The target is the NEAT domain of iron-regulated surface determinant protein H from Staphylococcus aureus.

Target sequence (residues cited without a prefix): TADNWRPIDFQMKNDKGERQFYHYASTVEPATVIFTKTGPIIELGLKTASTWKKFEVYEGDKKLPVELVSYDSDKDYAYIRFPVSNGTREVKIVSSIEYGENIHEDYDYTLMVFAQPITNNPDDYVD

Starting antibody Fv (heavy chain H: and light chain L:, each numbered sequentially): VH: QVQLQESGPGLVKPSETLSLTCTVSGFDEVFDLYHWVRQAPGKGLEWLGVIGRSGRTEYNTPFTSRLTISVDTSKNQFSLKLSSVTAADTAVYYCARGVVYVFDHWGQGTLVTVSS VL: EIVLTQSPDFQSVTPKEKVTITCRASQSVGNKLHWYQQKPDQSPKLLIKHATTRESGIPSRFSGSGSGTDFTLTINSLEAEDAATYYCQQGWSSPLTFGQGTKLEIK

Predicted structure:
């Protein structure tokens, strides 16, 4: 219910802090933070899901366990979840896509920067 | 290098449970799903069901009461159990993986014969 | 359940000729239609995904076309090693389904 989750806005930036247009166009906004007994979990929608080959998420140097939770064939959207630490402001995304016979890899990373620090308390979020 | 290999008994008696394991190279790709597909001798391919690395499953309709697919990421395995088998369940059983609903990698297949 | 109907069921063909195999879906599957090759006593092998995208390592003589309900696999200049059974598969909705197969033999 609304008591166990909140929407969370974010921006996508490259490793130089500049807007990362491709990742903006390829994600569903806003994301969702889910409050659980073991901590906050981010749910993110990915557009053109059938094109992704690699999608890894990091908190600092720690690779987060990313899980696919649903897929909408009509829209080609995949919804993923990953846990984050209390207070997290950003995560790094390392991804690649397949277009035609080619694979386009991000050698650098994209920062997903949350509009506020992620906490495990719905009262910290504007309704 | 992606690898899948089926293992399990090749002969099962009617009314018993068919149990197979697929050993995979890993569960590191977030969009990969892990499928069981079978092929009766001389017949076409039949999708049985799928599991994600989190344990979420979908089963083909005729098998929902008899089929259990499970995953053990610590052992790099996912498994199939099909209860109450009959001769109609005799088939080559394949495990497969791929991005969402595409089967881009297949095991070698294992023949399971259901016979009294 | 989405039924996929392939045509023809069987075809005997001469090397170097063009071969066309069709797959018709009972309802739209968008571009979520995939083609597999299965040689005798072997596992299926992905040829074409998402109707038109050739999998890495697949010879350029294989191509796919179509969308929605009508799909075609084409083999230009058939080679002897292409003798196999070919299946289409939809990835649009669970339960996932295959066509009944098309067996190609070399004359």
């Amino acid at each position: 219910t609304a008591d166990n989750w909140r929407p969370i806005d974010f921006q996508m930036k490259n490793d130089k802090g500049e807007r990362q247009f491709y990742h903006y166009a390829s994600t569903v906004e806003p994301a969702t933070v889910i409050f659980t007994k073991t901590g906050p979990i981010i749910e993110l929608g990915l557009k053109t899901a059938s094109t992704w080959k690699k999608f890894e998420v990091y908190e600092g140097d720690k690779k987060l366990p990313v899980e696919l939770v649903s897929y909408d064939s009509d829209k080609d959207y995949a919804y993923i979840r990953f846990p984050v630490s209390n207070g997290t402001r950003e995560v790094k995304i390392v991804s690649s896509i397949e277009y035609g016979e080619n694979i386009h890899e991000d050698y650098d990373y994209t920062l997903m920067v949350f509009a506020q620090p992620i906490t495990n308390n719905p009262d910290d979020y504007v309704d | 290098q992606v690898q899948l290999q089926e293992s399990g008994p090749g002969l099962v008696k009617p009314s018993e449970t068919l149990s197979l394991t697929c050993t995979v190279s890993g569960f590191d790709e977030v969009f990969d799903l892990y499928h069981w597909v079978r092929q009766a001798p001389g017949k076409g391919l039949e999708w049985l069901g799928v599991i994600g690395r989190s344990g979420r499953t979908e089963y083909n309709t005729p098998f929902t009461s008899r089929l259990t697919i499970s995953v053990d990421t610590s052992k790099n395995q996912f498994s199939l159990k099909l209860s109450s088998v009959t001769a109609a369940d005799t088939a080559v059983y394949y495990c497969a993986r791929g991005v969402v609903y595409v089967f881009d990698h297949w095991g070698q297949g294992t023949l399971v014969t259901v016979s009294s | 359940e989405i039924v996929l109907t392939q045509s023809p069921d069987f075809q005997s063909v001469t090397p170097k000729e063009k071969v066309t195999i069709t797959c018709r879906a009972s309802q739209s599957v968008g571009n979520k239609l995939h083609w597999y090759q299965q040689k005798p006593d072997q596992s299926p092998k992905l040829l074409i995904k998402h109707a038109t995208t050739r999998e890495s390592g697949i010879p350029s003589r294989f191509s796919g076309s179509g969308s929605g309900t009508d799909f075609t696999l084409t083999i230009n200049s058939l080679e002897a090693e292409d003798a196999a059974t070919y299946y289409c598969q939809q990835g649009w909705s669970s339960p996932l389904t295959f066509g009944q197969g098309t067996k190609l033999e070399i004359k």

All structures and binding outcomes here are computed predictions, with no experiment behind them.

## Mutant 1

Problem: Rank H:L33V against the starting baseline: which is predicted to bind more strongly?

Solution: The baseline is, so it stays. Valine shortens a hydrophobic side chain in CDR-H1. Neither design docks reliably, so contacts cannot explain the drop.

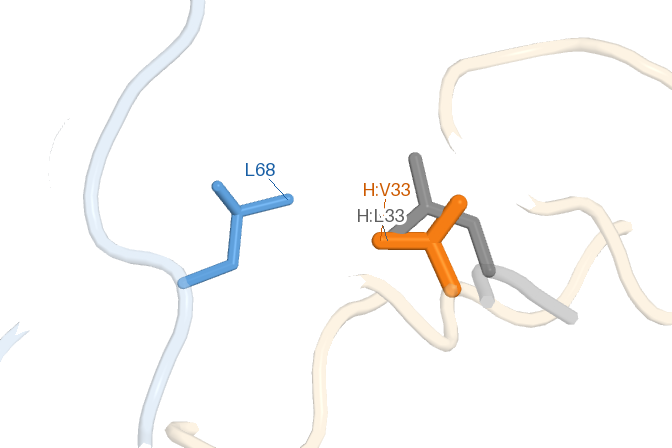
H:L33V beside target L68, with the old side chain gray, the new one orange and target residues blue. In every panel, a dashed line is a polar contact in that particular model; some don't hold up in repeat predictions, and the text doesn't count them.

## Mutant 2

Problem: What does H:V30L do to binding?

Solution: It probably weakens predicted binding and is set aside. Leucine adds a carbon at this CDR-H1 position, but with both poses uncertain, the cause is unclear.

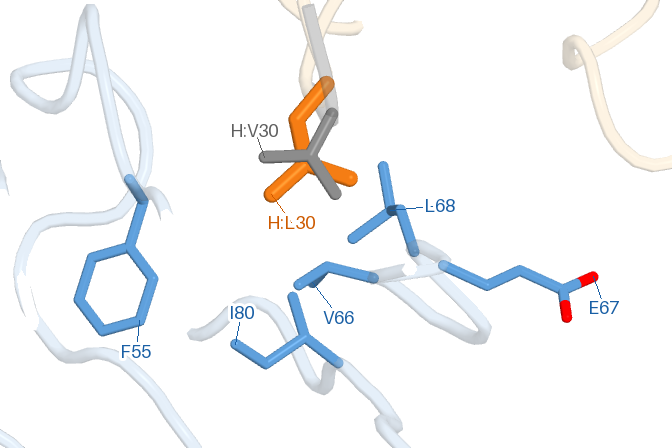
H:V30L with target F55, V66, E67, L68 and I80.

## Mutant 3

Problem: Which better describes H:V99N: a stronger predicted binder than the baseline, or a weaker one?

Solution: A far stronger one in the model, and it becomes the baseline. The antibody now takes a definite pose, with the CDR-H3 asparagine hydrogen bonding to the backbone of target W52. Valine's side chain cannot make that bond, which may help settle this particular design without being essential in others.

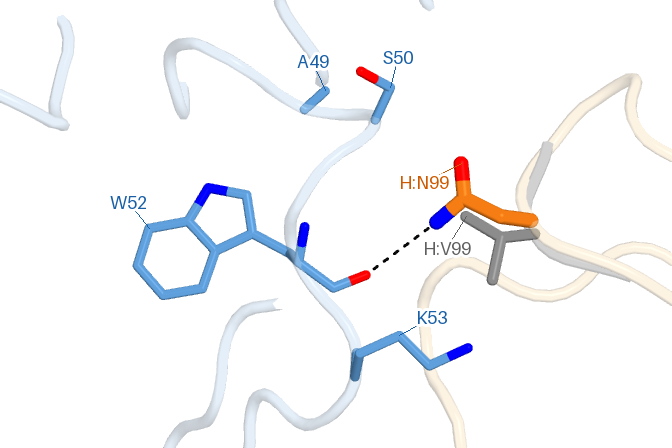
H:V99N with target A49, S50, W52 and K53.

## Mutant 4

Problem: Do H:E29N, H:R56N, H:T57P and H:V100F together undermine what the baseline does well?

Solution: Probably yes, by prediction, so the baseline stays. In CDR-H3, H:V100 rests on target Y71 alone, while phenylalanine also reaches A49, S50, L68 and A78. However, H:56 loses its hold on V69, and L:W92 loses S73. The hydrogen bond from H:29 moves from the backbone of K54 to that of K53. H:57 has no lasting contact either way, though proline could strain CDR-H2. No single replacement can be blamed.

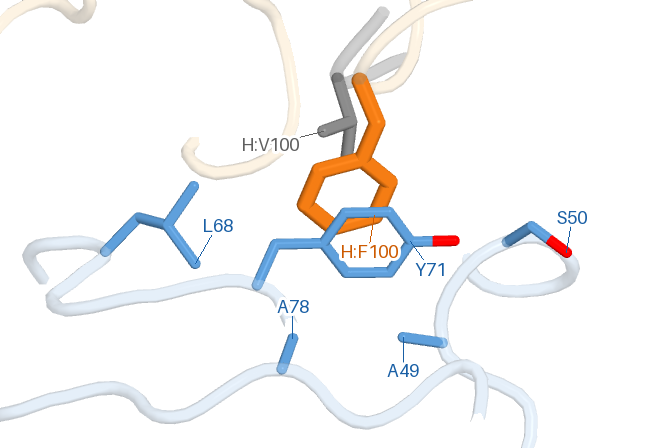
H:V100F with target A49, S50, L68, Y71 and A78.

## Mutant 5

Problem: Rank H:R56E against the baseline: which is expected to bind more strongly?

Solution: The baseline, by a wide margin, and it is retained. The CDR-H2 arginine lies against target V69, whereas glutamate leaves the antibody without a dependable pose. Reversing the charge plausibly brings repulsion from nearby E67.

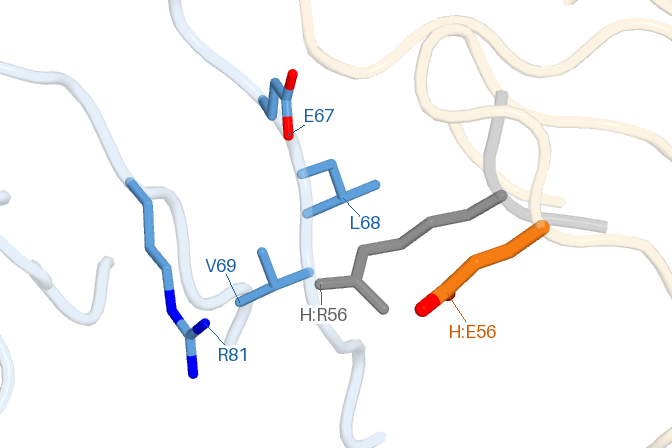
H:R56E with target E67, L68, V69 and R81.

## Mutant 6

Problem: What do H:R56N, H:V100L and L:W92K do to binding?

Solution: They strengthen predicted binding, and all three enter the baseline. H:N56 trades packing on target V69 for hydrogen bonds to the backbone of L68 and V69. H:L100 keeps Y71 and adds A49. In CDR-L3, L:K92 gives up tryptophan's packing on S73, retains the backbone hydrogen bond to it, and bonds to the backbone of D74 while still lying against that residue. Meanwhile, H:V30 and H:F31 take over from H:L33 on L68, and H:Y101 meets S73. The credit belongs to the set.

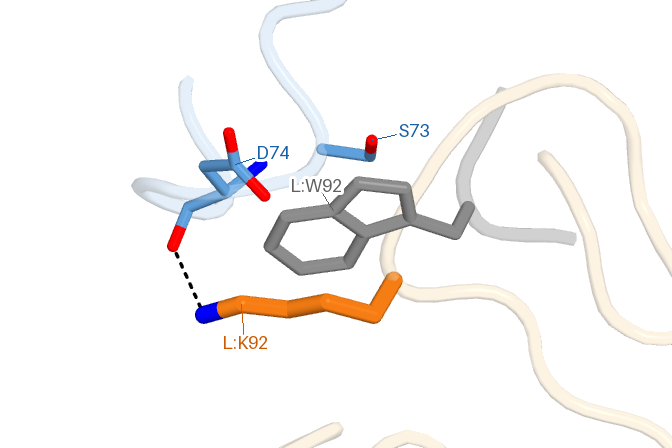
L:W92K with target S73 and D74.

## Mutant 7

Problem: Is the H:N56R mutant a stronger or a weaker predicted binder than the baseline?

Solution: Neither; it looks equivalent, and asparagine stays. Arginine forfeits the hydrogen bonds to target L68 and V69, and only grazes V69, S70 and Y71. Those bonds therefore seem unlikely to account for the previous gain.

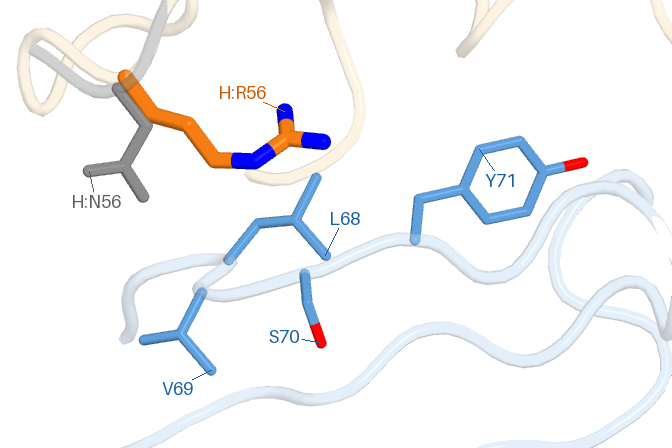
H:N56R with target L68, V69, S70 and Y71.

## Mutant 8

Problem: Do H:E29S, H:N99H, H:F103L and L:K92Y undermine the baseline's predicted binding?

Solution: No, the mutant keeps pace, though it is not adopted. H:H99 preserves the bond to target W52 and adds packing on S50, while L:Y92 still engages S73 and D74. H:S29 loses glutamate's contact with K54, and H:103 has no stable contact before or after. Elsewhere, H:F31 slips off L68, A78 and I80, while H:S54 and L:K32 gain hydrogen bonds. Gains and losses may cancel.

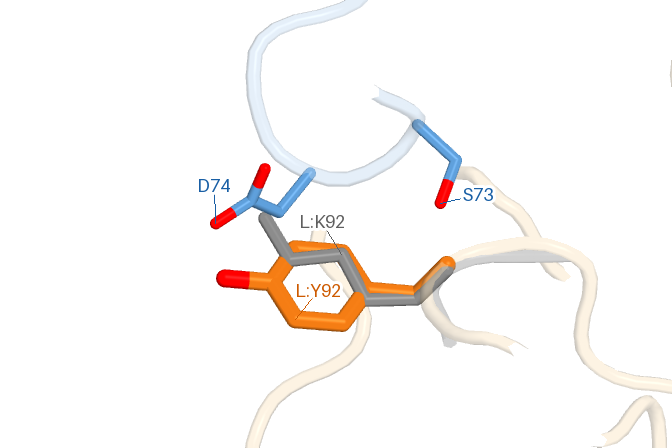
L:K92Y with target S73 and D74.

## Mutant 9

Problem: Rank L:K92F against the baseline: which is modelled to bind more strongly?

Solution: Neither; they look alike, so lysine remains. Both residues lie against target D74 and use their own backbone to bond to S73, and phenylalanine forms a backbone-to-backbone bond with D74. This reliance on main-chain atoms may explain why such different side chains are tolerated.

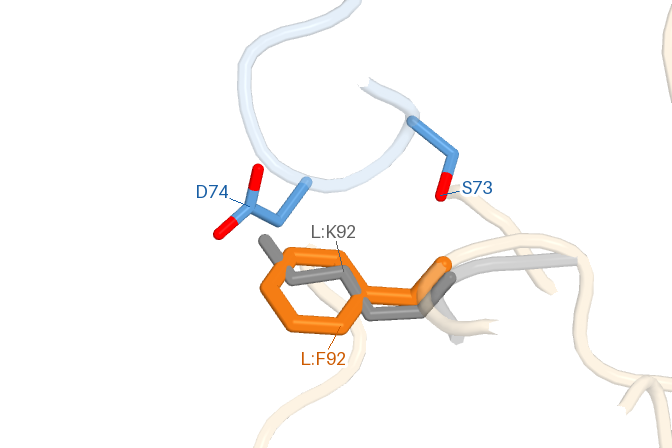
L:K92F with target S73 and D74.

## Mutant 10

Problem: What do H:V30R, H:F31I, H:S54Y and L:R54Y do to binding?

Solution: They greatly weaken predicted binding and are dropped. In the baseline, H:F31 sits among hydrophobic target residues L46, W52, F55, L68, A78 and I80, with H:V30 against V66, E67 and L68. H:S54 contacts E67, and L:R54 forms a salt bridge with E101. The mutant has no trustworthy pose. Losing the ring, crowding the surface around E67 or breaking the salt bridge could each contribute.

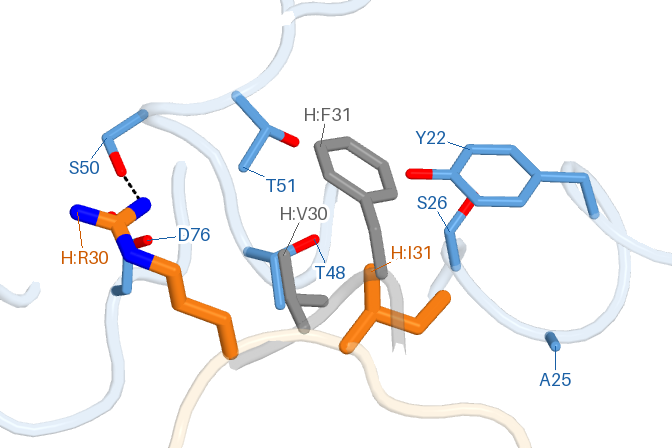
H:F31I and H:V30R, with the old binder laid onto the new pose, and target Y22, A25, S26, T48, S50, T51 and D76.

## Mutant 11

Problem: With H:N56R, H:D104E, L:G91S and L:K92F, is the antibody a stronger or a weaker predicted binder than the baseline?

Solution: It is predicted to be stronger, and all four carry forward. H:D104 has no persistent contact, but the longer glutamate reaches target K53 for a salt bridge, despite approaching the like-charged E98. H:R56 swaps hydrogen bonds for packing on V69, L:F92 holds S73 and D74, and L:91 still just brushes S73. Since H:N56R and L:K92F are each neutral alone, the salt bridge is a plausible cause, although H:D104E is not tested separately.

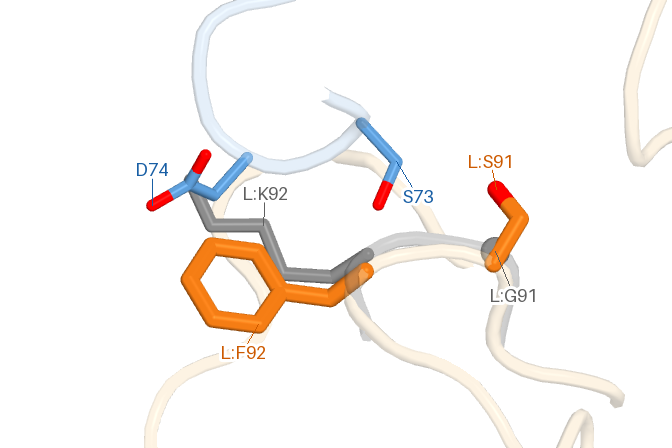
L:K92F and L:G91S with target S73 and D74.

## Mutant 12

Problem: Do H:E29Q, L:F92R and L:S93Q undermine what the baseline does well?

Solution: No, predicted binding stays level, and the baseline is unchanged. L:R92 keeps phenylalanine's contacts and adds a salt bridge and a backbone hydrogen bond with target D74. H:29 and L:93 only skim the target before and after. An extra charge pair may earn little if water competes for it, though the accompanying replacements could mask a benefit.

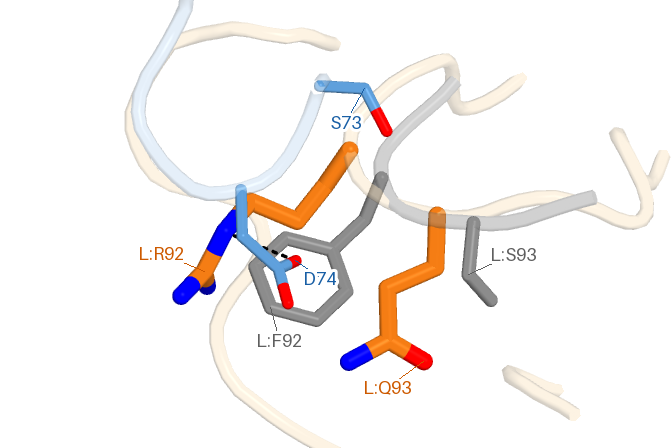
L:F92R and L:S93Q with target S73 and D74.

## Mutant 13

Problem: Rank H:N99I against the baseline: which has the stronger computed binding?

Solution: Neither; they are comparable, and asparagine is kept. Isoleucine loses the hydrogen bond to target W52 but nestles against S50 and K53. The bond thus appears dispensable here, perhaps because packing compensates or the rest of the interface now holds the pose.

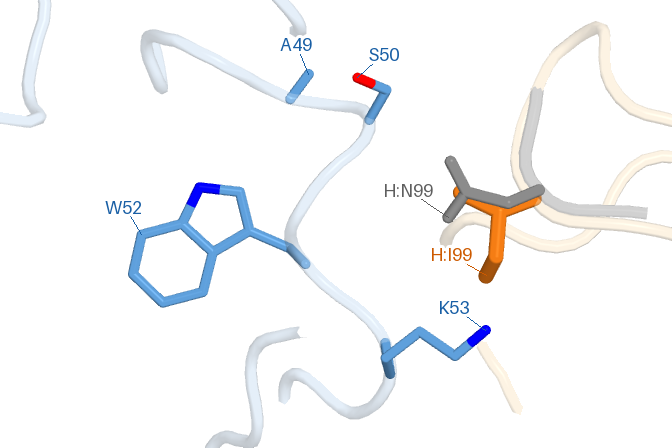
H:N99I with target A49, S50, W52 and K53.

## Mutant 14

Problem: What does H:G52T do to binding?

Solution: It strengthens predicted binding and joins the baseline. Glycine makes no consistent contact, and threonine only lightly meets target L68. Nearby H:R56, however, gains a salt bridge with E67, while also nearing the positive R81. Threonine may act indirectly, stiffening CDR-H2 so that the arginine is better placed.

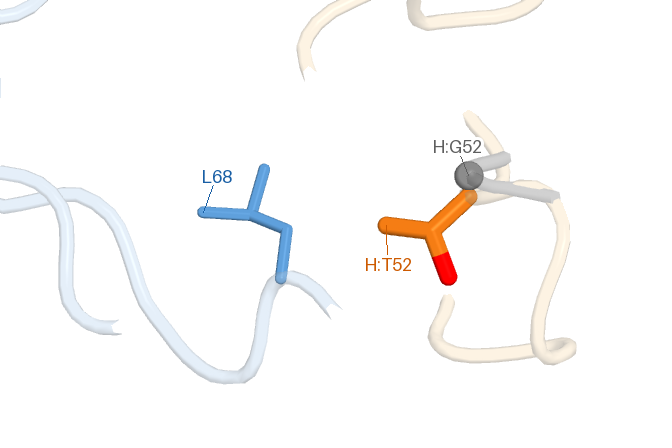
H:G52T with target L68.

## What the predictions favor

Mutant 14 is the best design overall, with far better predicted binding than the start. It carries H:G52T, H:V99N, H:V100L, H:D104E, L:G91S and L:W92F.

Final sequence: VH: QVQLQESGPGLVKPSETLSLTCTVSGFDEVFDLYHWVRQAPGKGLEWLGVITRSGRTEYNTPFTSRLTISVDTSKNQFSLKLSSVTAADTAVYYCARGNLYVFEHWGQGTLVTVSS VL: EIVLTQSPDFQSVTPKEKVTITCRASQSVGNKLHWYQQKPDQSPKLLIKHATTRESGIPSRFSGSGSGTDFTLTINSLEAEDAATYYCQQSFSSPLTFGQGTKLEIK

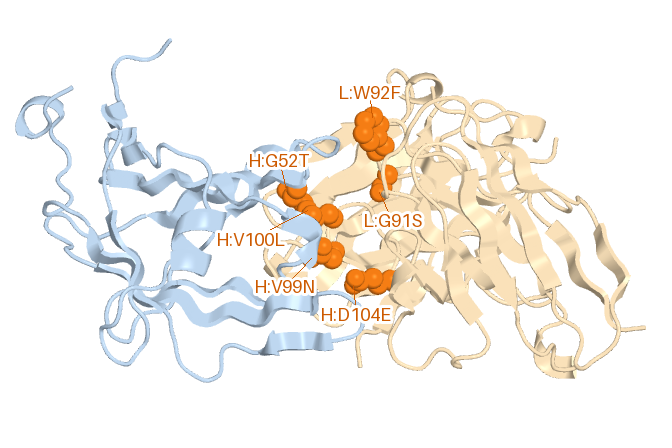
The whole final complex, with the target pale blue, the binder pale orange and side chains that differ from the start as orange spheres.

The predictions favor a hydrophobic center: an aromatic H:F31 in the patch around target W52, F55 and L68, a compact H:V30 beside it, and H:L100 and H:Y101 against Y71.

Around that center, they favor charges that complement the target: H:R56 with E67, H:E104 with K53, L:K32 with D76, L:K49 with E98 and L:R54 with E101. Most of these pairs are not tested individually. Threonine is preferred to glycine at H:52, possibly for loop shape.

There is latitude at H:99, where isoleucine, or histidine among other replacements, matches asparagine, although valine fares far worse in the starting design. L:92 accepts both aromatic and basic side chains.

The predictions argue against an acidic H:56, valine at H:33 and probably leucine at H:30. They also strongly disfavor replacing H:F31 with isoleucine while enlarging H:30 and H:54 and removing the charge at L:54.